The target is UPF0342 protein AKL21_01710.

Target sequence: MANIYDTANQLEREIRESQQFGDLKASFERLKENQEAHALFQEFQQLQQGLHEKMMSGEEISEEDAKKAQELAERVQKEDLINELMQKEQAFSAVVNDLNRIIMGPVHELYN

Starting nanobody, numbered sequentially along its chain: QWQLVESGGGLVQAGGSLRLSCTASGFPLVAFSMGWYRQTAGNEREWVAAIGVLGGTKYADSVKGRFTISRDNAKNTVYLQMNSLKPEDTAVYYCAAGLKLGPIGEGGVDYWGQGTPVTVSS

Predicted starting complex, target first:
Amino acid sequence: MANIYDTANQLEREIRESQQFGDLKASFERLKENQEAHALFQEFQQLQQGLHEKMMSGEEISEEDAKKAQELAERVQKEDLINELMQKEQAFSAVVNDLNRIIMGPVHELYN
Amino acid sequence: QWQLVESGGGLVQAGGSLRLSCTASGFPLVAFSMGWYRQTAGNEREWVAAIGVLGGTKYADSVKGRFTISRDNAKNTVYLQMNSLKPEDTAVYYCAAGLKLGPIGEGGVDYWGQGTPVTVSS
């Protein structure tokens, strides 16, 4: 291997080919085929991102924001396609966590 | 300004029970996945339990069957019911929140509480 970044690019290609990513991609494609469920998911993601930005900047989260969050969360909870997507996202996140543990191994060895 | 504040920690005899609470202020807990971590002196934080936006739960093997995570969105609070406590459960327990929809297992924490100490005596 020529360098660490060539290795990282190869890892990215292998991630794209992994079962966990394939399952995640397939679940997202099924969600996109249902226009109502897909719009609901996008609206919830936009809400979460907006809340995150306010929390990071110190901006106050209003009662209107909180009410909207409750209403969207209740709708998301009832959507099977989003639940399936979430399950595949968790499985993929486990792969990423394993990789991070491997990458951080040298650093952890220094401090132990 | 937002906070995650843990409570309910303390001293308990082995075999006993405690219920930890984590209350969010300044943001709606319902929009986030929630979890509990714990830390002993000199060690990294260890994941304990998680509950997703949709209510799915996940537990570390060391606590499965003894601990139960739950959420009460009306009170903006997540709970950890800890039963059959062992001296090994002694730690500072941290509430955690994340942007992922599912349980936030060993990664994906975006926000941390300040922690509540739990001591289990033999």
């Amino acid at each position: 291997m020529a360098n660490i970044y060539d290795t990282a690019n190869q890892l990215e290609r292998e991630i794209r080919e992994s079962q966990q990513f394939g399952d995640l991609k397939a679940s997202f494609e099924r969600l996109k085929e249902n226009q109502e469920a897909h719009a609901l998911f996008q609206e919830f993601q936009q809400l979460q991102q907006g809340l995150h930005e306010k929390m990071m900047s110190g901006e106050e989260i209003s009662e209107e924001d909180a009410k909207k969050a409750q209403e969207l969360a209740e709708r998301v909870q009832k959507e099977d396609l989003i639940n399936e997507l979430m399950q595949k996202e968790q499985a993929f996140s486990a792969v990423v966590n394993d990789l991070n543990r491997i990458i951080m191994g040298p650093v952890h060895e220094l401090y132990n | 300004q937002w906070q995650l504040v843990e409570s309910g920690g303390g001293l308990v005899q082995a075999g006993g029970s405690l219920r930890l609470s984590c209350t969010a202020s300044g943001f709606p807990l319902v929009a986030f996945s929630m979890g509990w971590y714990r830390q002993t002196a000199g060690n990294e934080r260890e994941w304990v339990a998680a509950i997703g936006v949709l209510g799915g739960t996940k537990y570390a093997d060391s606590v499965k069957g003894r601990f139960t995570i739950s959420r009460d969105n009306a009170k903006n609070t997540v709970y950890l019911q800890m039963n059959s406590l062992k001296p090994e459960d002694t730690a500072v327990y941290y509430c955690a929140a994340g942007l992922k929809l599912g349980p936030i297992g060993e990664g994906g924490v975006d926000y941390w509480g300040q922690g509540t100490p739990v001591t289990v005596s033999s």

All structures and binding effects here are computed, not measured.

## Mutant 1: positions 101 and 111

With phenylalanine in place of the binder's Leu101 and leucine in place of Tyr111, predicted affinity falls sharply. Phe101 keeps leucine's partners, target Phe41, Phe44 and Met86. Leu111 retains target Met55 but loses Met56 and the hydrogen bond to His52, which may account for the drop. The starting design remains the parent, the best so far.

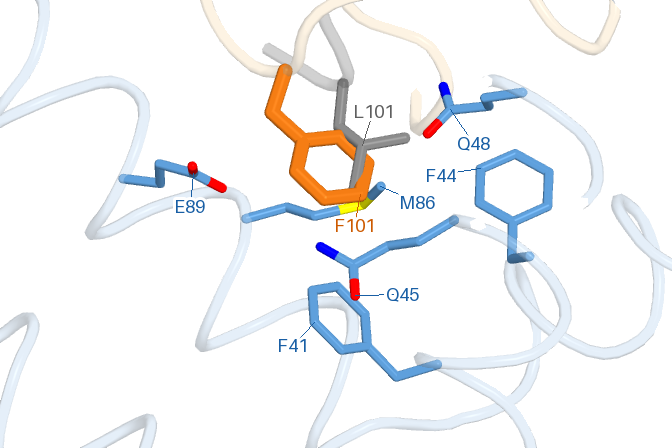
Phenylalanine (orange) in place of Leu101 (gray, overlaid on the new pose), near target Phe41, Phe44 and Met86 (blue). In every panel, a dashed line is a polar contact in that particular model; some don't hold up in repeat predictions, and the text doesn't count them.

## Mutant 2: positions 54 and 99

Alanine in place of Leu54 and arginine in place of Leu99 make the modelled interaction stronger. In CDR2, Ala54 keeps target Gln77 and Met86 while giving up Val76 and Asn83. In CDR3, the long, polar Arg99 adds packing against target Gln48 and a hydrogen bond to Gln49. Either swap could supply the gain, and both pass into the new parent.

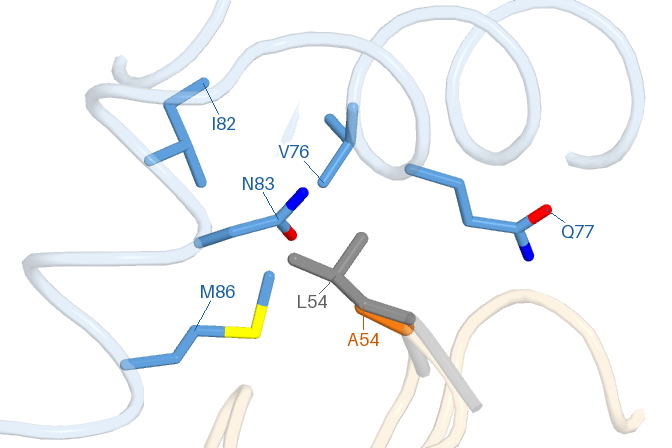
Alanine in place of Leu54, beside target Val76, Gln77, Asn83 and Met86.

## Mutant 3: position 99

Valine in place of Arg99 lowers predicted affinity. Contacts with target Gln48 and His52 persist, but valine's side chain cannot hydrogen-bond to Gln49, and binder Tyr111 stops packing against target His52. Arginine's reach and polarity appear useful.

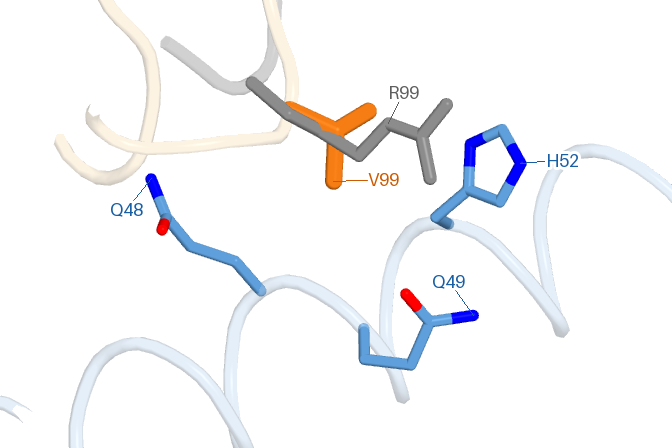
Valine in place of Arg99, with target Gln48, Gln49 and His52.

## Mutant 4: positions 99 and 101

Isoleucine in place of Arg99 and methionine in place of Leu101 leave predicted affinity about level. The bond to target Gln49 goes again, while Met101 preserves leucine's hydrophobic contacts. Binder Phe32 and Asp110 gain contacts with target Met55 and His52, respectively, perhaps compensating. The parent stays.

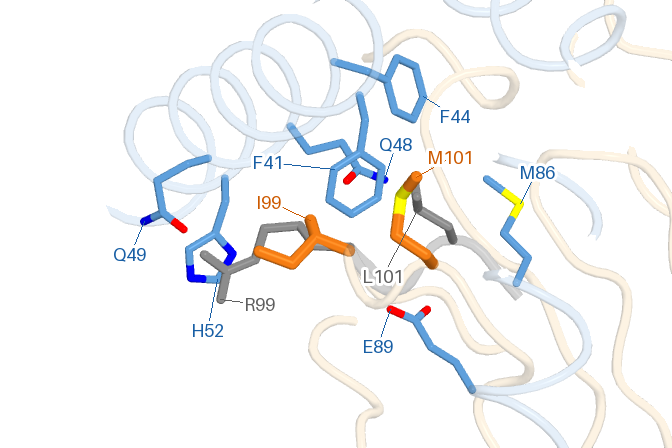
Isoleucine in place of Arg99 and methionine in place of Leu101, near target Phe44, Gln48, His52 and Met86.

## Mutant 5: position 54

With methionine in place of Ala54, the modelled interaction is essentially unchanged. The longer side chain regains target Val76 and Asn83, so covering more of this surface seems to bring little by itself. Ala54 is kept.

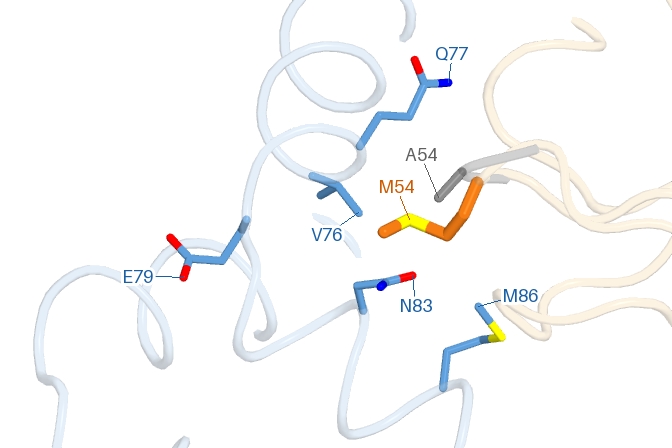
Methionine in place of Ala54, among target Val76, Gln77, Asn83 and Met86.

## Mutant 6: positions 103 and 111

This mutant has glycine in place of Pro103 and arginine in place of Tyr111, and its modelled interaction gets weaker. Gly103 loses proline's packing against target Gln90. Arg111 keeps target Met55 but neither His52 nor Met56. A new salt bridge between binder Glu44 and target Arg101 apparently cannot offset the losses.

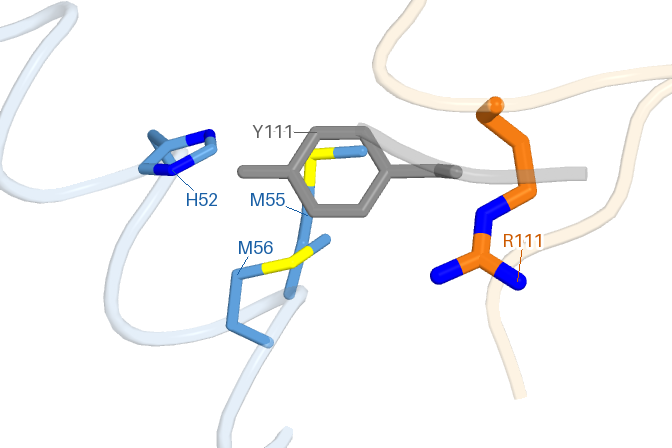
Arginine in place of Tyr111, by target His52, Met55 and Met56.

## Mutant 7: positions 28 and 101

Isoleucine in place of both Pro28 and Leu101 sends predicted affinity steeply down. In CDR1, Ile28 keeps proline's partners and adds target Asp65, whereas Ile101 loses target Phe44. Hydrogen bonds from binder Trp2 to target Met55 and binder Val53 to target Gln77 also disappear, suggesting that the loops sit less well.

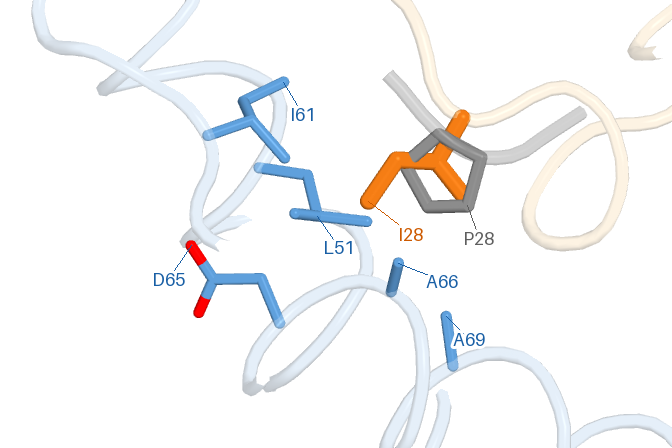
Isoleucine in place of Pro28, amid target Leu51, Ile61, Asp65, Ala66 and Ala69.

## Mutant 8: positions 27 and 28

Given valine in place of Phe27 and tyrosine in place of Pro28, the modelled interaction gets far weaker. In the parent, Phe27 rests on target Met55, and Pro28 nestles among target Leu51, Ile61, Ala66 and Ala69. Tyrosine may be too large for that space, but the mutant's placement is too uncertain to assign contacts.

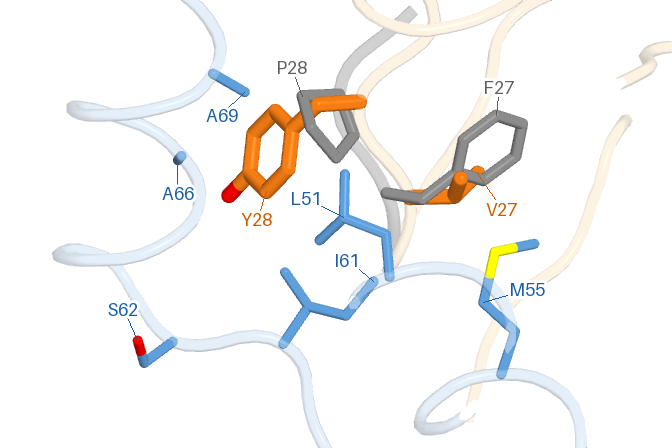
Valine in place of Phe27 and tyrosine in place of Pro28, with target Leu51, Met55 and Ile61.

## Mutant 9: positions 30 and 54

Leucine goes in place of both Val30 and Ala54, and predicted affinity falls. In CDR1, Leu30 holds target Ala69 and Gln70 but loses Ala73. Leu54 reaches the same residues as the tolerated methionine, which points tentatively to a poorer fit at position 30.

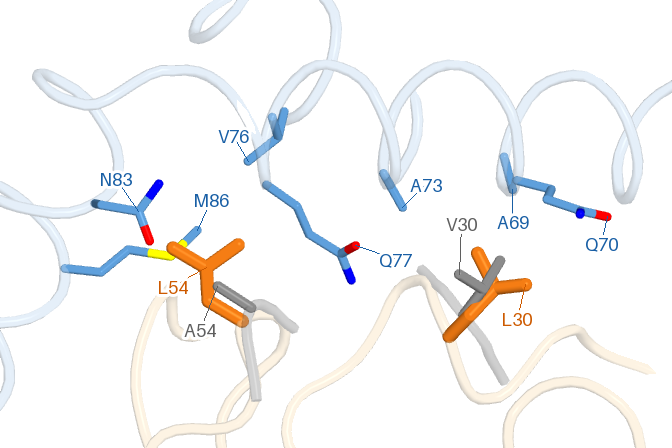
Leucine in place of Val30 and Ala54, along target Ala69, Gln70, Ala73, Gln77 and Met86.

## Mutant 10: positions 26 and 27

Glutamine in place of Gly26 and valine in place of Phe27 weaken the modelled interaction. Gln26 only grazes target Glu60 and Ile61, and Val27 still meets target Met55. The contacts offer no clear explanation, though glycine's backbone freedom or phenylalanine's broad ring may matter.

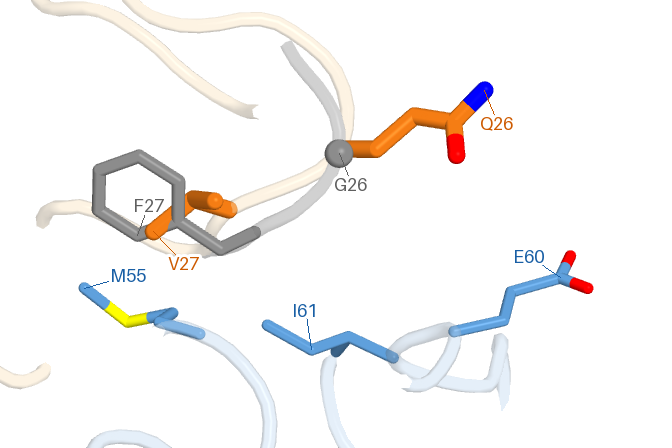
Glutamine in place of Gly26 and valine in place of Phe27, near target Met55, Glu60 and Ile61.

## Mutant 11: position 30

Lysine in place of Val30 causes a large fall in predicted affinity. Valine lies against Ala69, Gln70 and Ala73 on a target helix, and lysine retains only Gln70. The alanines offer a nonpolar surface that probably suits a compact side chain better than a long, charged one.

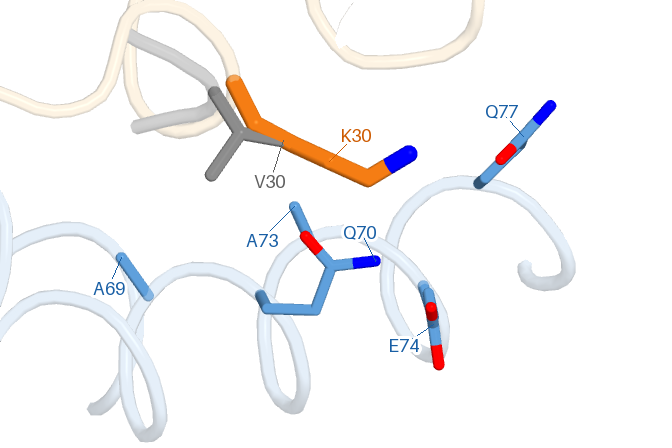
Lysine in place of Val30, beside target Ala69, Gln70 and Ala73.

## Mutant 12: position 103

With serine in place of Pro103, predicted affinity rises. Serine keeps the packing against target Gln90 and adds a hydrogen bond to Ser93, something proline's ring cannot offer. Binder framework residues Asn43, Glu44 and Trp47 also reach target His108, Met104 and Asn97, respectively, suggesting a broader fit. This mutant becomes the parent.

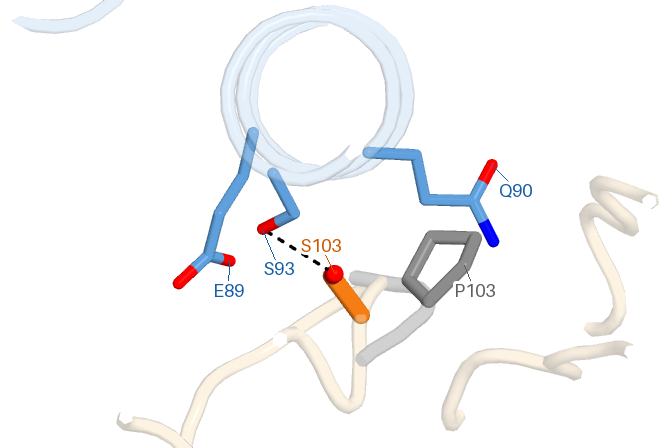
Serine in place of Pro103, with the old binder overlaid on the new pose, by target Glu89, Gln90 and Ser93.

## Mutant 13: positions 26 and 101

Arginine in place of Gly26 and valine in place of Leu101 give a weaker modelled interaction. Arg26 merely brushes target Glu60 and Ile61. The shorter Val101 touches target Met86 and Glu89 but loses Phe41, Phe44 and the parent's backbone hydrogen bond to Glu89. Neither swap's share can be separated.

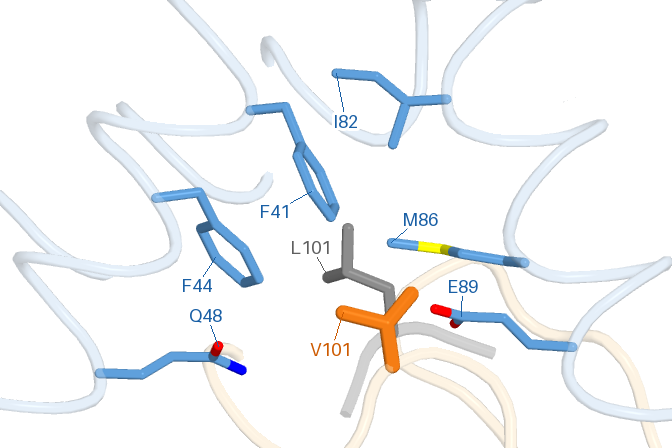
Valine in place of Leu101, with target Phe41, Phe44, Met86 and Glu89.

## Mutant 14: positions 27 and 31

When tryptophan stands in place of Phe27 and lysine in place of Ala31, predicted affinity falls greatly. The parent's Phe27 contacts target Met55, and its Ala31 backbone hydrogen-bonds to target Gln48. Larger side chains might crowd this close approach, but no reliable arrangement emerges for the mutant.

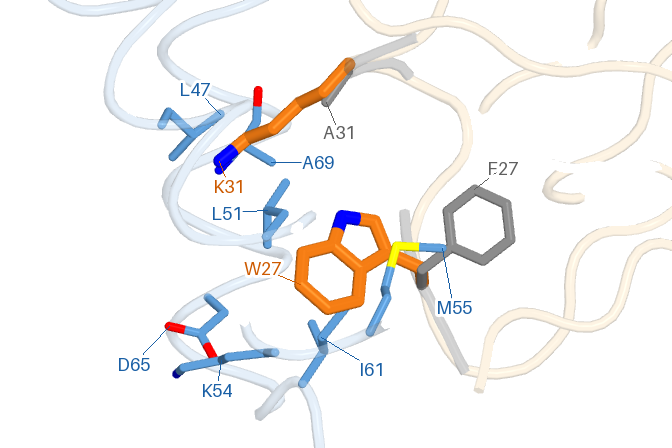
Tryptophan in place of Phe27 and lysine in place of Ala31, laid onto the parent's pose near target Leu47, Leu51 and Met55.

## Mutant 15: positions 54 and 99

Valine in place of Ala54 with lysine in place of Arg99 reduces predicted affinity. Val54 adds target Asn83. Lys99 preserves the positive charge but misses the hydrogen bond to target Gln49, hinting that charge alone does not reproduce arginine's contribution.

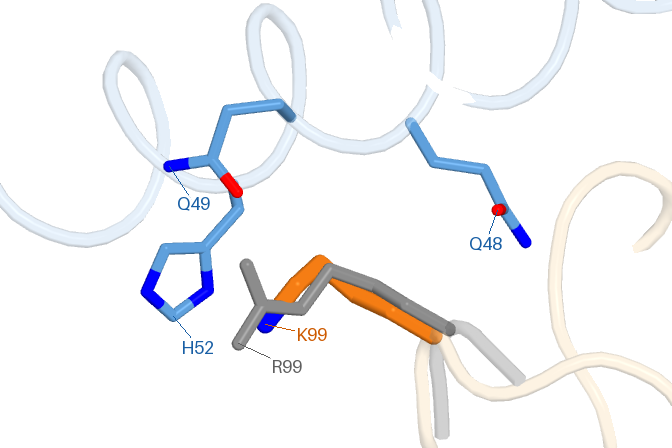
Lysine in place of Arg99, near target Gln48, Gln49 and His52.

## Mutant 16: positions 26 and 111

With asparagine in place of Gly26 and alanine in place of Tyr111, the modelled interaction gets much weaker. Position 26 stays peripheral. Ala111 hardly reaches target Met55 and loses His52 and Met56 entirely, making the missing tyrosine the likelier cause.

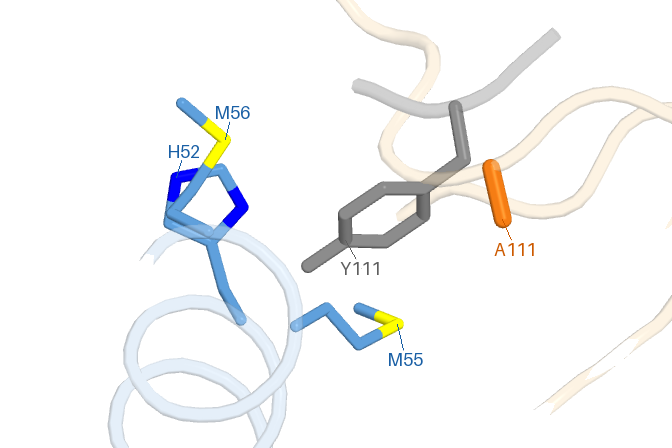
Alanine in place of Tyr111, opposite target His52, Met55 and Met56.

## Mutant 17: positions 27 and 111

Methionine in place of Phe27 and histidine in place of Tyr111 cut predicted affinity severely. Both still touch target Met55, but His111 loses tyrosine's contacts with target His52 and Met56. A smaller aromatic ring may be insufficient here, although Met27 could contribute too.

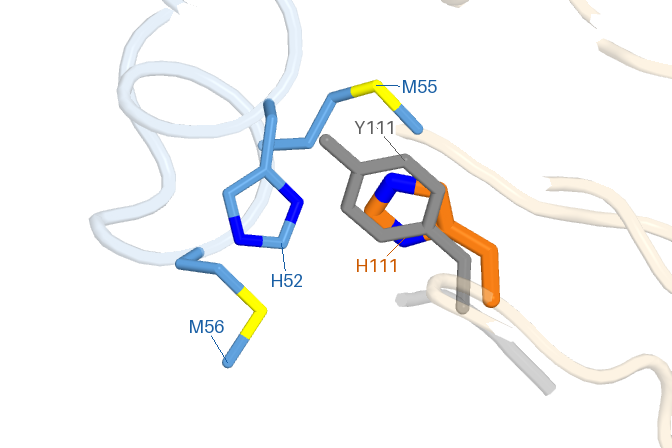
Histidine in place of Tyr111, beside target His52, Met55 and Met56.

## Mutant 18: positions 101 and 106

Asparagine goes in place of Leu101 and proline in place of Glu106, and the modelled interaction gets stronger. Asn101 packs against target Met86 and Glu89 but leaves Phe41 and Phe44, while Pro106 only skims target Asn97 and Asn100. Both positions lose their backbone hydrogen bonds to the target, so local contacts do not explain the gain.

Elsewhere, binder Ala54, Lys58 and Ile104 gain target Asn83, Ala91 and Ser93, respectively. Perhaps the pair favors a better-fitting CDR3 shape. Both swaps are kept.

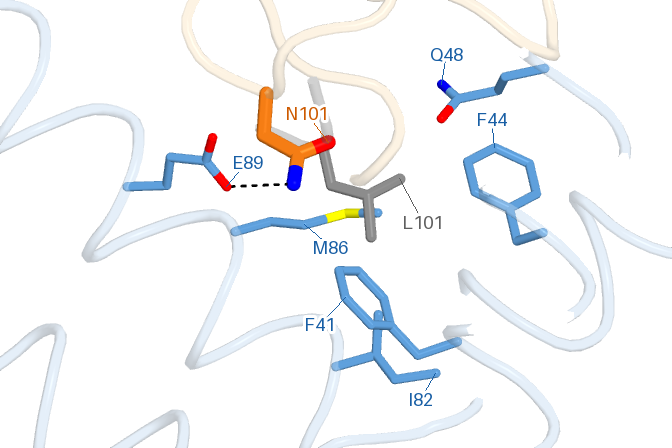
Asparagine in place of Leu101, with target Phe41, Phe44, Met86 and Glu89.

## The resulting design

Mutant 18 is the best overall, with predicted affinity far above the start. It carries the swaps to Ala54, Arg99, Asn101, Ser103 and Pro106.

Its sequence: QWQLVESGGGLVQAGGSLRLSCTASGFPLVAFSMGWYRQTAGNEREWVAAIGVAGGTKYADSVKGRFTISRDNAKNTVYLQMNSLKPEDTAVYYCAAGRKNGSIGPGGVDYWGQGTPVTVSS

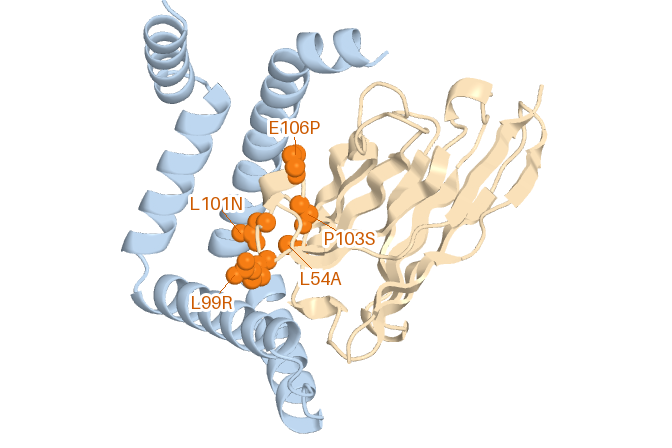
The whole complex, with the target pale blue, the binder pale orange and side chains that differ from the start as orange spheres.

## What this target wants

The predictions favor aromatic binder residues around target Met55: Trp2, Phe27 and Tyr111, the last also hydrogen-bonding to target His52. Every mutant replacing Phe27 or Tyr111 fares worse, though each carries a second swap. Compact, nonpolar Pro28 and Val30 suit the nearby alanine-bearing target helix. Added bulk in CDR1, and especially lysine at 30, is best avoided.

At polar target sites, the predictions favor well-placed hydrogen-bonding side chains: arginine at 99 for Gln49, and serine at 103, which bonds to Ser93 when introduced but is not a main contact in the final complex. Alanine suffices at 54. At 101, asparagine paired with Pro106 is preferred, while mutants containing phenylalanine, isoleucine or valine there all lose predicted affinity. Extra hydrophobic contact alone is no sure route to a stronger modelled interaction.